# Reading an antibody interface on a TfoX N-terminal domain

How does an antibody grip a surface where greasy side chains lie among carboxylates and exposed backbone? It must cover the nonpolar patches while finding partners for the polar groups that lose their water. That is the problem posed by this site, formed mostly of helices and loops, on a TfoX N-terminal domain-containing protein from Pseudomonadota.

Target: MAYDEELSDRLQVELEGIMGISEKRMMGGLCFFLDGNMLAGAHRIKSEEPRFMFRVGKDNEAEALGREGAEIVELGGRRMGGLVFVAAEVCDQVALREWISLSMSFVAGLPAKELKG

Starting antibody Fv: VH: EVQLVQSGAEVKKPGSSVKVSCKASGGIFSRFEISWVRQAPGQGLEWMGGIFVFNGLTNYAQKFQGRVTITADESTSTAYMELSSLRSEDTAVYYCARRPYGPGSQTISWGQGTLVTVSS VL: NFMLTQPHSVSESPGKTVTISCTRSSGSLGSRQVYWYQQRPGSAPTTVIYRGDQRPSGVPDRFSGSIDSSSNSASLTISGLKTEDEADYYCQSRDVATLGYVFGGGTKLTVL

Structure prediction before any mutation:
């Protein structure tokens, strides 16, 4: 598997029934989209280090990185602004709902991007 | 765009509860973040709490923790704020407000306000 | 938990410029987290500045917002003051850590 099934299932449960949610395999993980804009994902970092990824937006990034277990996102040596990784170890159900809600507050404000199947 | 219409004014006795409604029209209600804000006579705006409609996640200002309950009903596109153990100091105008939704919505949508008077 | 401090009142003559400050008590004030509201007596607040320095459609360009990181404050500047600008003004910032919001105490603007 190219992505962490446990973390993906946890995200799927929290996002079930929300209109406009879609999924796509990408970047070694499973990503969830709202109207074609990336919202959250479950990723495997460097062999067996699974993490959640949340799109919080550039304006939220600095404060979000102050939360326990949050790290910058670098993919292919490139820093990805507005994205954070969150260690699964510190992300229980309450924390997961809070992270998804922060992502939703940013991503729901973006124009729809359903340009690709 | 999004319009928020609140329930009418109420007069309450100390120790009772009040539940104010906020009905939304327009937009996709399940994606809304609704805040409740109050303003006592001659005073400033005070954030009480809010709800993310899609997952029911609430948060409350510490001052109101334990007395305020915020809910949302997707079937009627209506958010509610209930404040219990009312005191005379709770006399205020109560507003619901929706955070901007999408790049085309650049402002917070505010309800018209609901006057709650707490008197013996 | 932080506070936003505004002056209680400011006054200035028509045609002049006024600046209303909003200072965050602890932690850094995020430039894109700041909103400014205008409230006339008996009315709900309306947004005059969003995300620190953006104007909604219909708000005159004489309203502007800015952030000063060295003083940890935001400012609302109103140039070319008109008597219709007489209102209460509130700043607001999101508390990203708790997903809550904080309002400043409000500033009464009088146009003499």

All structures and binding effects here come from a predictive model, not from experiments. Binder residues carry the label VH or VL, and all others belong to the target. Numbering runs sequentially along each chain. Each mutant is compared with the parent, the best design so far.

## VH Y101I and VL A97V

What happens when each CDR3 loop receives a branched aliphatic residue?

Result: The mutant underperforms in silico, and the parent stays. In the parent, VH Y101 rests against A108, while VL A97 grazes E63 and R67. The mutant cannot be placed reliably, so either the missing ring or the added valine bulk could be responsible.

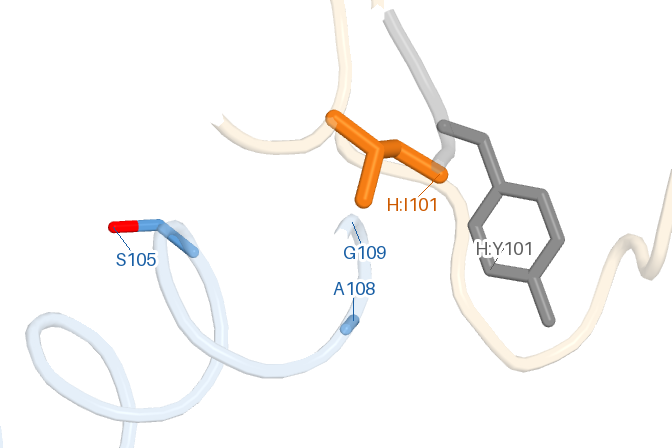
VH Y101I is shown near S105, A108 and G109, with the old side chain gray, the new one orange and target residues blue. The close-ups each come from a single predicted structure, whose polar contacts are dashed; the discussion ignores those that don't recur across predictions.

## VH P103L and VL R32Y

How do leucine in CDR-H3 and tyrosine in CDR-L1 fare together?

Result: Predicted binding is about level, and neither mutation is kept. VH P103 lies against L110, whereas leucine only brushes L110 and A112. VL Y32 trades arginine's packing on D59 for a backbone hydrogen bond to it, and meets F106. Hydrogen bonds also appear elsewhere, so gains may offset the looser CDR-H3 packing.

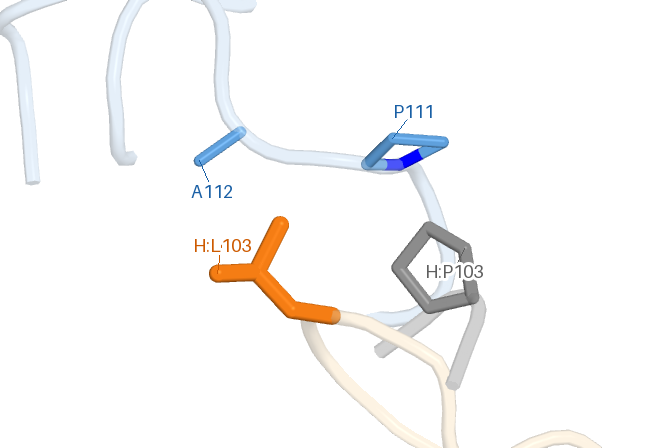
VH P103L appears beside target P111 and A112, with the old binder overlaid on the new pose.

## VH R31F

What follows when a CDR-H1 charge becomes an aromatic ring?

Result: This mutant is expected to be a far weaker binder and is dropped. VH R31 forms a salt bridge with D35, hydrogen-bonds to the M19 backbone and leans on L34. The model finds no dependable pose with phenylalanine, probably because that side chain can supply neither polar interaction.

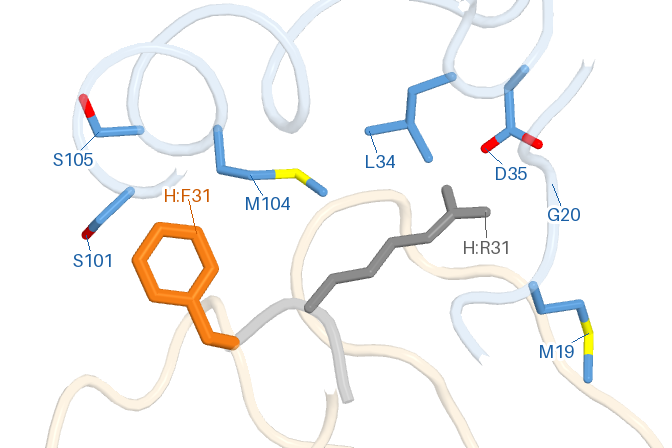
VH R31F is drawn among target residues including M19, L34 and D35.

## VH F54Y and VL V96H

How do two packing positions respond to more polar side chains?

Result: The mutant is far less likely to bind, by the model, so the parent stands. VH F54 in CDR-H2 nestles among I18, I100, S101 and M104. VL V96 contacts N60, E63 and L102, with its backbone bonding to E63 and R67. Larger polar groups may fit these places poorly, but the mutant's pose is uncertain and the two effects cannot be separated.

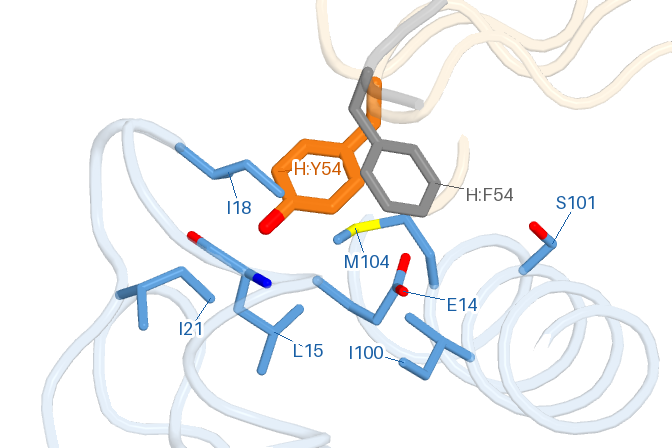
VH F54Y is overlaid on the parent's pose near target I18, I100, S101 and M104.

## VL R32E

What does reversing a charge beside target D59 do?

Result: The mutant outperforms in silico and becomes the parent. Like arginine, VL E32 packs against D59, and it adds a backbone hydrogen bond to that residue. It also brings two negative charges close together. The backbone bond may outweigh this repulsion, though the contacts explain the gain only in part.

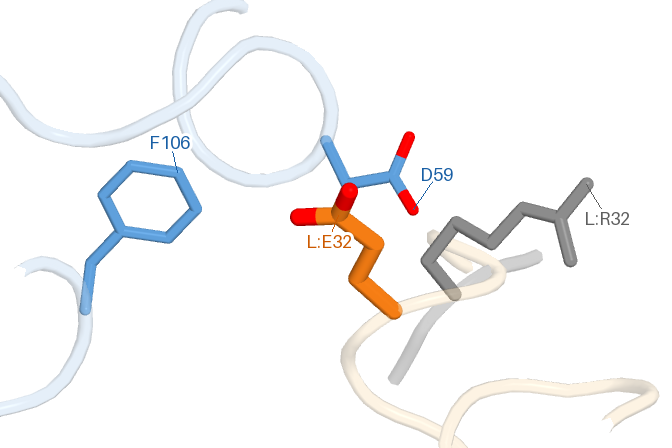
VL R32E is shown with target D59 and F106.

## VH Y101K, VL E32D and VL L99T

What comes of combining a new lysine, a shorter acid and a threonine?

Result: A much weaker binder is expected, and the parent remains. Before mutation, VH Y101 covers A108 and G109, VL E32 engages D59, and VL L99 lies against E98 and L102. Shedding nonpolar surface in both CDR3 loops is a plausible cost, but there is no trustworthy pose, and no single mutation can be blamed.

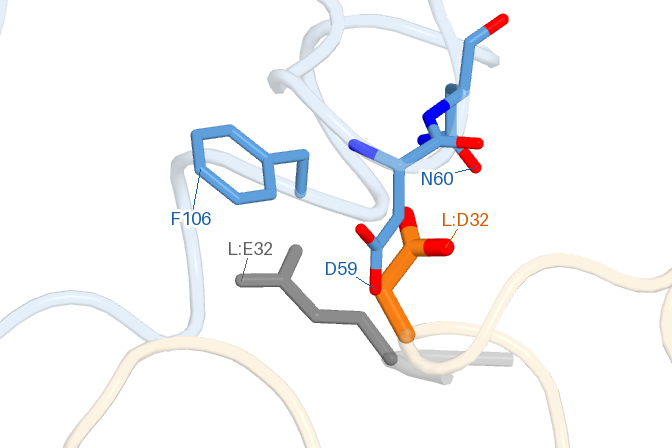
VL E32D is superimposed on the parent's pose beside target D59, N60 and F106.

## VH S30N

Does an amide at the edge of the CDR-H1 contact matter?

Result: The mutant performs about the same in silico and is not adopted. Serine has no lasting target contact, and asparagine only skims G17 and I18. Elsewhere, small shifts run both ways: VH F52 gains contact with target S105, for example, while VH F54 loses S101.

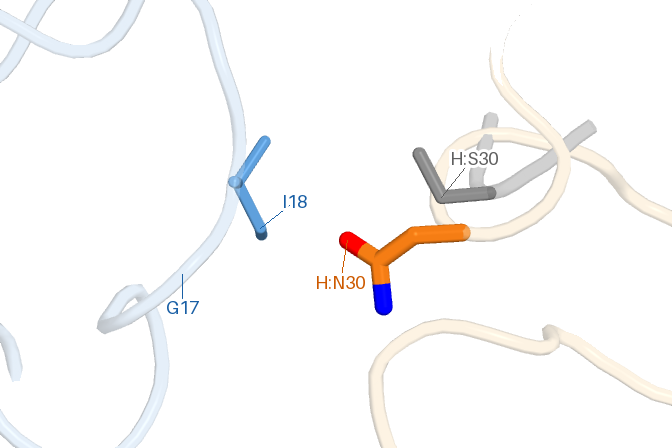
VH S30N is drawn next to target G17 and I18.

## VH Q106N

What if a CDR-H3 amide is shortened by one carbon?

Result: Binding is about equally likely, by the model, and glutamine stays. Neither residue holds a steady contact with the target here, which fits the lack of change.

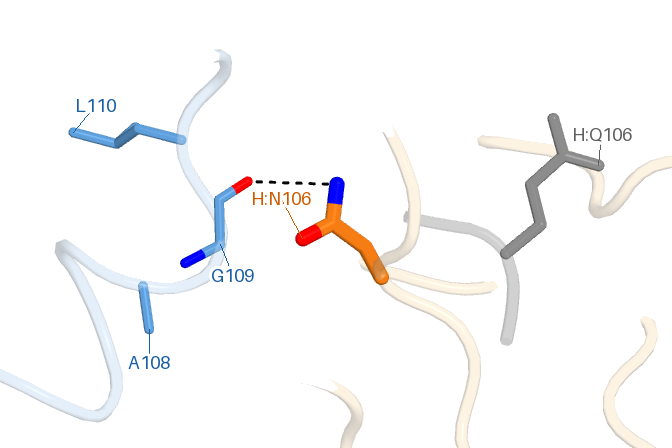
VH Q106N appears near target A108, G109 and L110, with the old binder laid over the new pose.

## VH S30N and VH G102S

How does VH S30N fare alongside a serine in CDR-H3?

Result: The pair is expected to give a stronger binder, and both mutations carry forward. VH N30 again skims G17 and I18. VH G102 grazes G109 and L110, whereas serine makes no steady contact. Meanwhile, VH P103 gains packing against D35, and VL E32 moves its packing from D59 to F106.

Because VH S30N alone is neutral, the gain points to VH G102S, by itself or in partnership. Serine allows fewer backbone conformations than glycine and may act by shaping the loop.

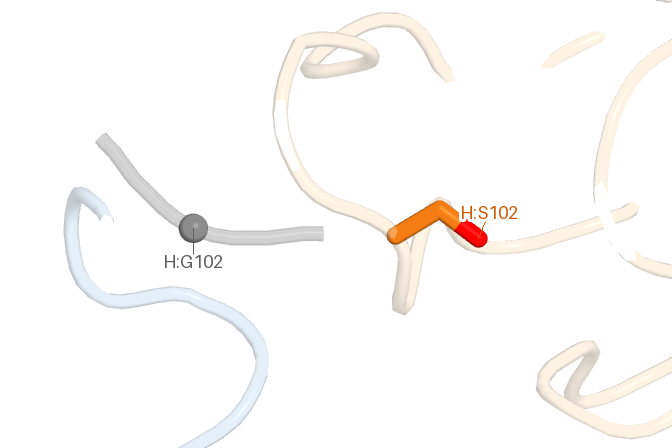
VH G102S is shown with the old binder overlaid on the new pose and no target residue near enough to draw.

## VH F52N, VL E32Y and VL Q33Y

What happens when CDR-H2 gives up a ring and CDR-L1 takes on two?

Result: The mutant underperforms by a wide margin in silico and is set aside. In the parent, VH F52 sits on S101, VL E32 meets F106, and VL Q33 lightly touches N60. Lost packing or crowding by adjacent tyrosines could contribute, but without a reliable pose both remain guesses.

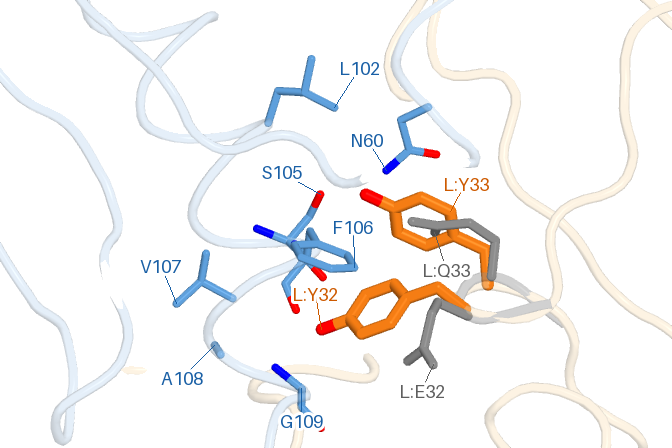
VL E32Y and VL Q33Y are overlaid on the parent's pose near target N60, L102 and F106.

## VH I28W, VL E32W and VL D95H

What is the effect of two tryptophans and a histidine?

Result: This mutant is more likely to bind, by the model, and becomes the parent. VH W28 packs against M19, as isoleucine does. VL W32 keeps the F106 contact, extends across D59 and L110, and bonds to D59 through its backbone. VL H95 only brushes E63, but replaces an acid that sits close to that carboxylate.

Elsewhere, VH N30, VH Q106 and VL Q33 gain hydrogen bonds to the target backbone, while VH Y101 loses packing on target S105 and A108. Broader coverage and less repulsion plausibly help, though the credit belongs to the set.

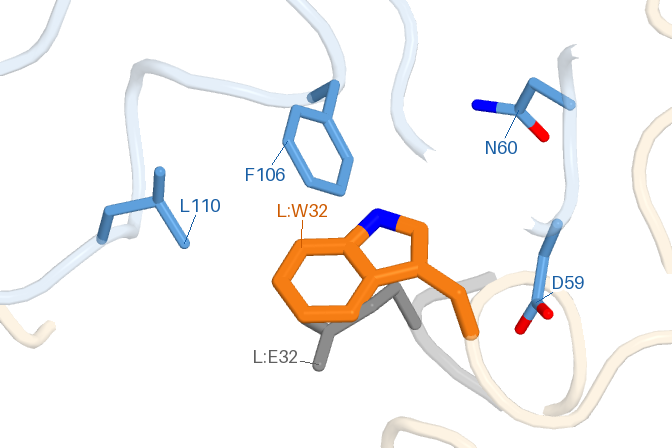
VL E32W is shown among target D59, N60, F106 and L110.

## VH N30D, VH R31G and VH S105G

How does the interface respond to an acid and two glycines?

Result: The mutant is expected to bind far more weakly and is not kept. None of the new residues holds a target contact. The bond from VH N30 to G17 disappears, as do the contacts of VH R31 with I18, M19, L34 and D35, while VH S105 has none to lose. Two CDR-L1 bonds to D59 also go, despite new contacts around target S105. Given VH R31F, losing arginine is a likely contributor.

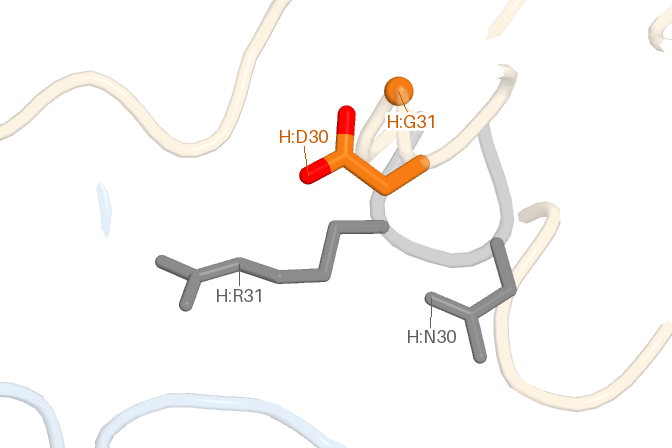
VH R31G and VH N30D appear with the old binder laid over the new pose and no target residue within drawing range.

## VH N30W

What does a further tryptophan do in CDR-H1?

Result: It underperforms heavily in silico, so asparagine stays. Tryptophan packs against M19 but gives up the hydrogen bond to the G17 backbone, and VH R31 loses contact with I18. Since serine is tolerated in earlier parents without that bond, bulk may matter more than the missing bond.

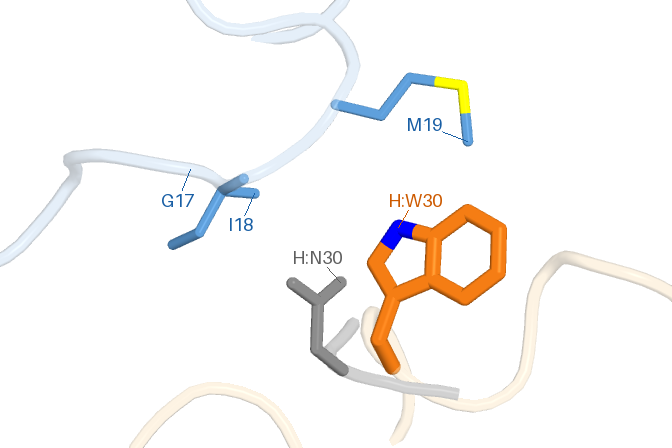
VH N30W is drawn beside target G17, I18 and M19.

## VH E33D and VL R94Y

What happens when two residues facing target S105 change together?

Result: Binding becomes much less likely, by the model, and the parent is retained. VL R94 hydrogen-bonds to target S105 and VH E33 grazes it, whereas neither replacement keeps a steady contact. VH F52 also loses this serine, although VL L99 picks it up. A disturbed polar network is a reasonable inference, with neither mutation isolated.

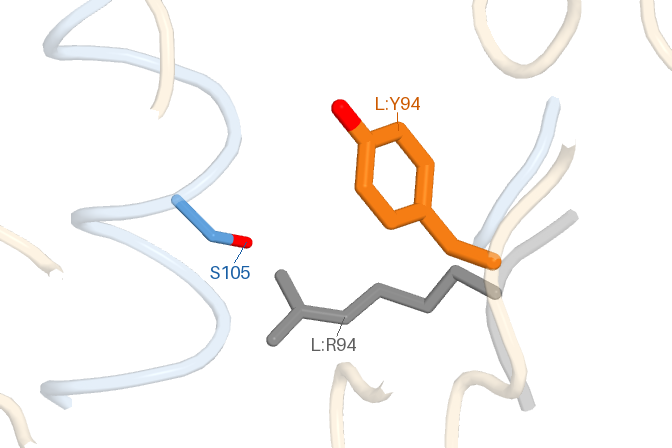
VL R94Y is shown with target S105.

## VH S105T

Does one extra methyl group in CDR-H3 make a difference?

Result: The mutant is expected to be a far weaker binder, and serine stays. Neither residue steadily touches the target, and VL R51 even gains a bond to the G109 backbone. The contacts do not explain this outcome.

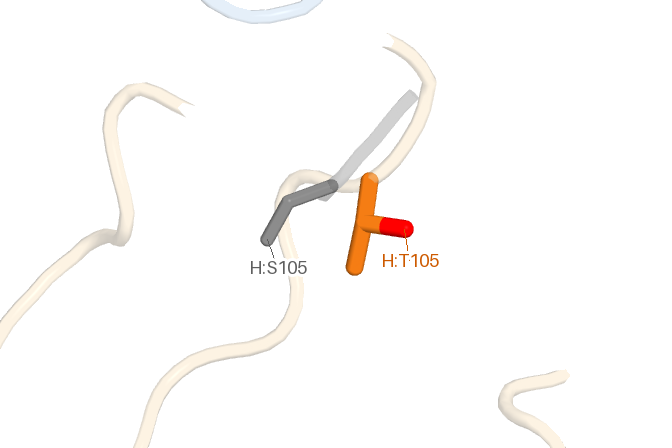
VH S105T is shown with no target residue close enough to draw.

## What does this target want from a binder?

The best design carries VH I28W, VH S30N, VH G102S, VL R32W and VL D95H relative to the start. It far outperforms the start in silico, and its interface is predicted with confidence.

Final design: VH: EVQLVQSGAEVKKPGSSVKVSCKASGGWFNRFEISWVRQAPGQGLEWMGGIFVFNGLTNYAQKFQGRVTITADESTSTAYMELSSLRSEDTAVYYCARRPYSPGSQTISWGQGTLVTVSS VL: NFMLTQPHSVSESPGKTVTISCTRSSGSLGSWQVYWYQQRPGSAPTTVIYRGDQRPSGVPDRFSGSIDSSSNSASLTISGLKTEDEADYYCQSRHVATLGYVFGGGTKLTVL

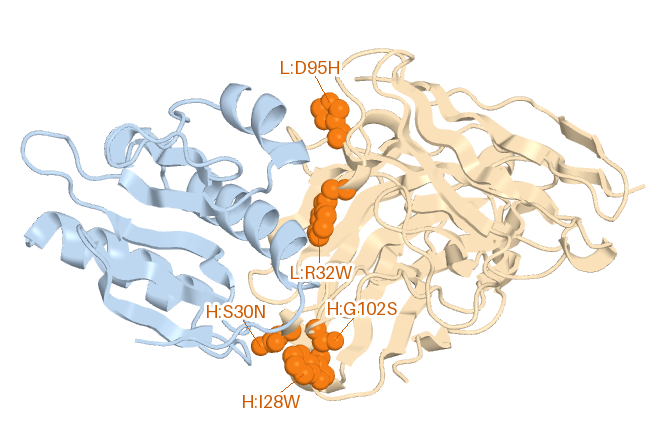
The final complex shows the target in pale blue and the binder in pale orange, with side chains that differ from the start as orange spheres.

The predictions favor arginine at VH 31, pairing with D35 and the M19 backbone, and a compact polar neighbor at VH 30. Around these they favor nonpolar cover: VH W28 on M19, VH F52 on target S101 and S105, VH F54 among I18, I100 and M104, VL W32 across F106 and L110, and VL V96 and VL L99 on L102.

Polar partners complete the modelled interface. VH N55 bonds to S101, VL R94 to target S105, VL Q33 to D59 and N60, and VH S102 to A108 through their backbones. Target E63 pairs with VL R24 and has histidine rather than an acid nearby at VL 95. Many of these preferences rest on grouped mutations or on contacts alone.

The predictions most clearly disfavor a ring in place of VH R31, tryptophan at VH 30 and, for reasons unclear, threonine at VH 105. More tentatively, they argue against making the nonpolar packing positions polar or giving up VL R94.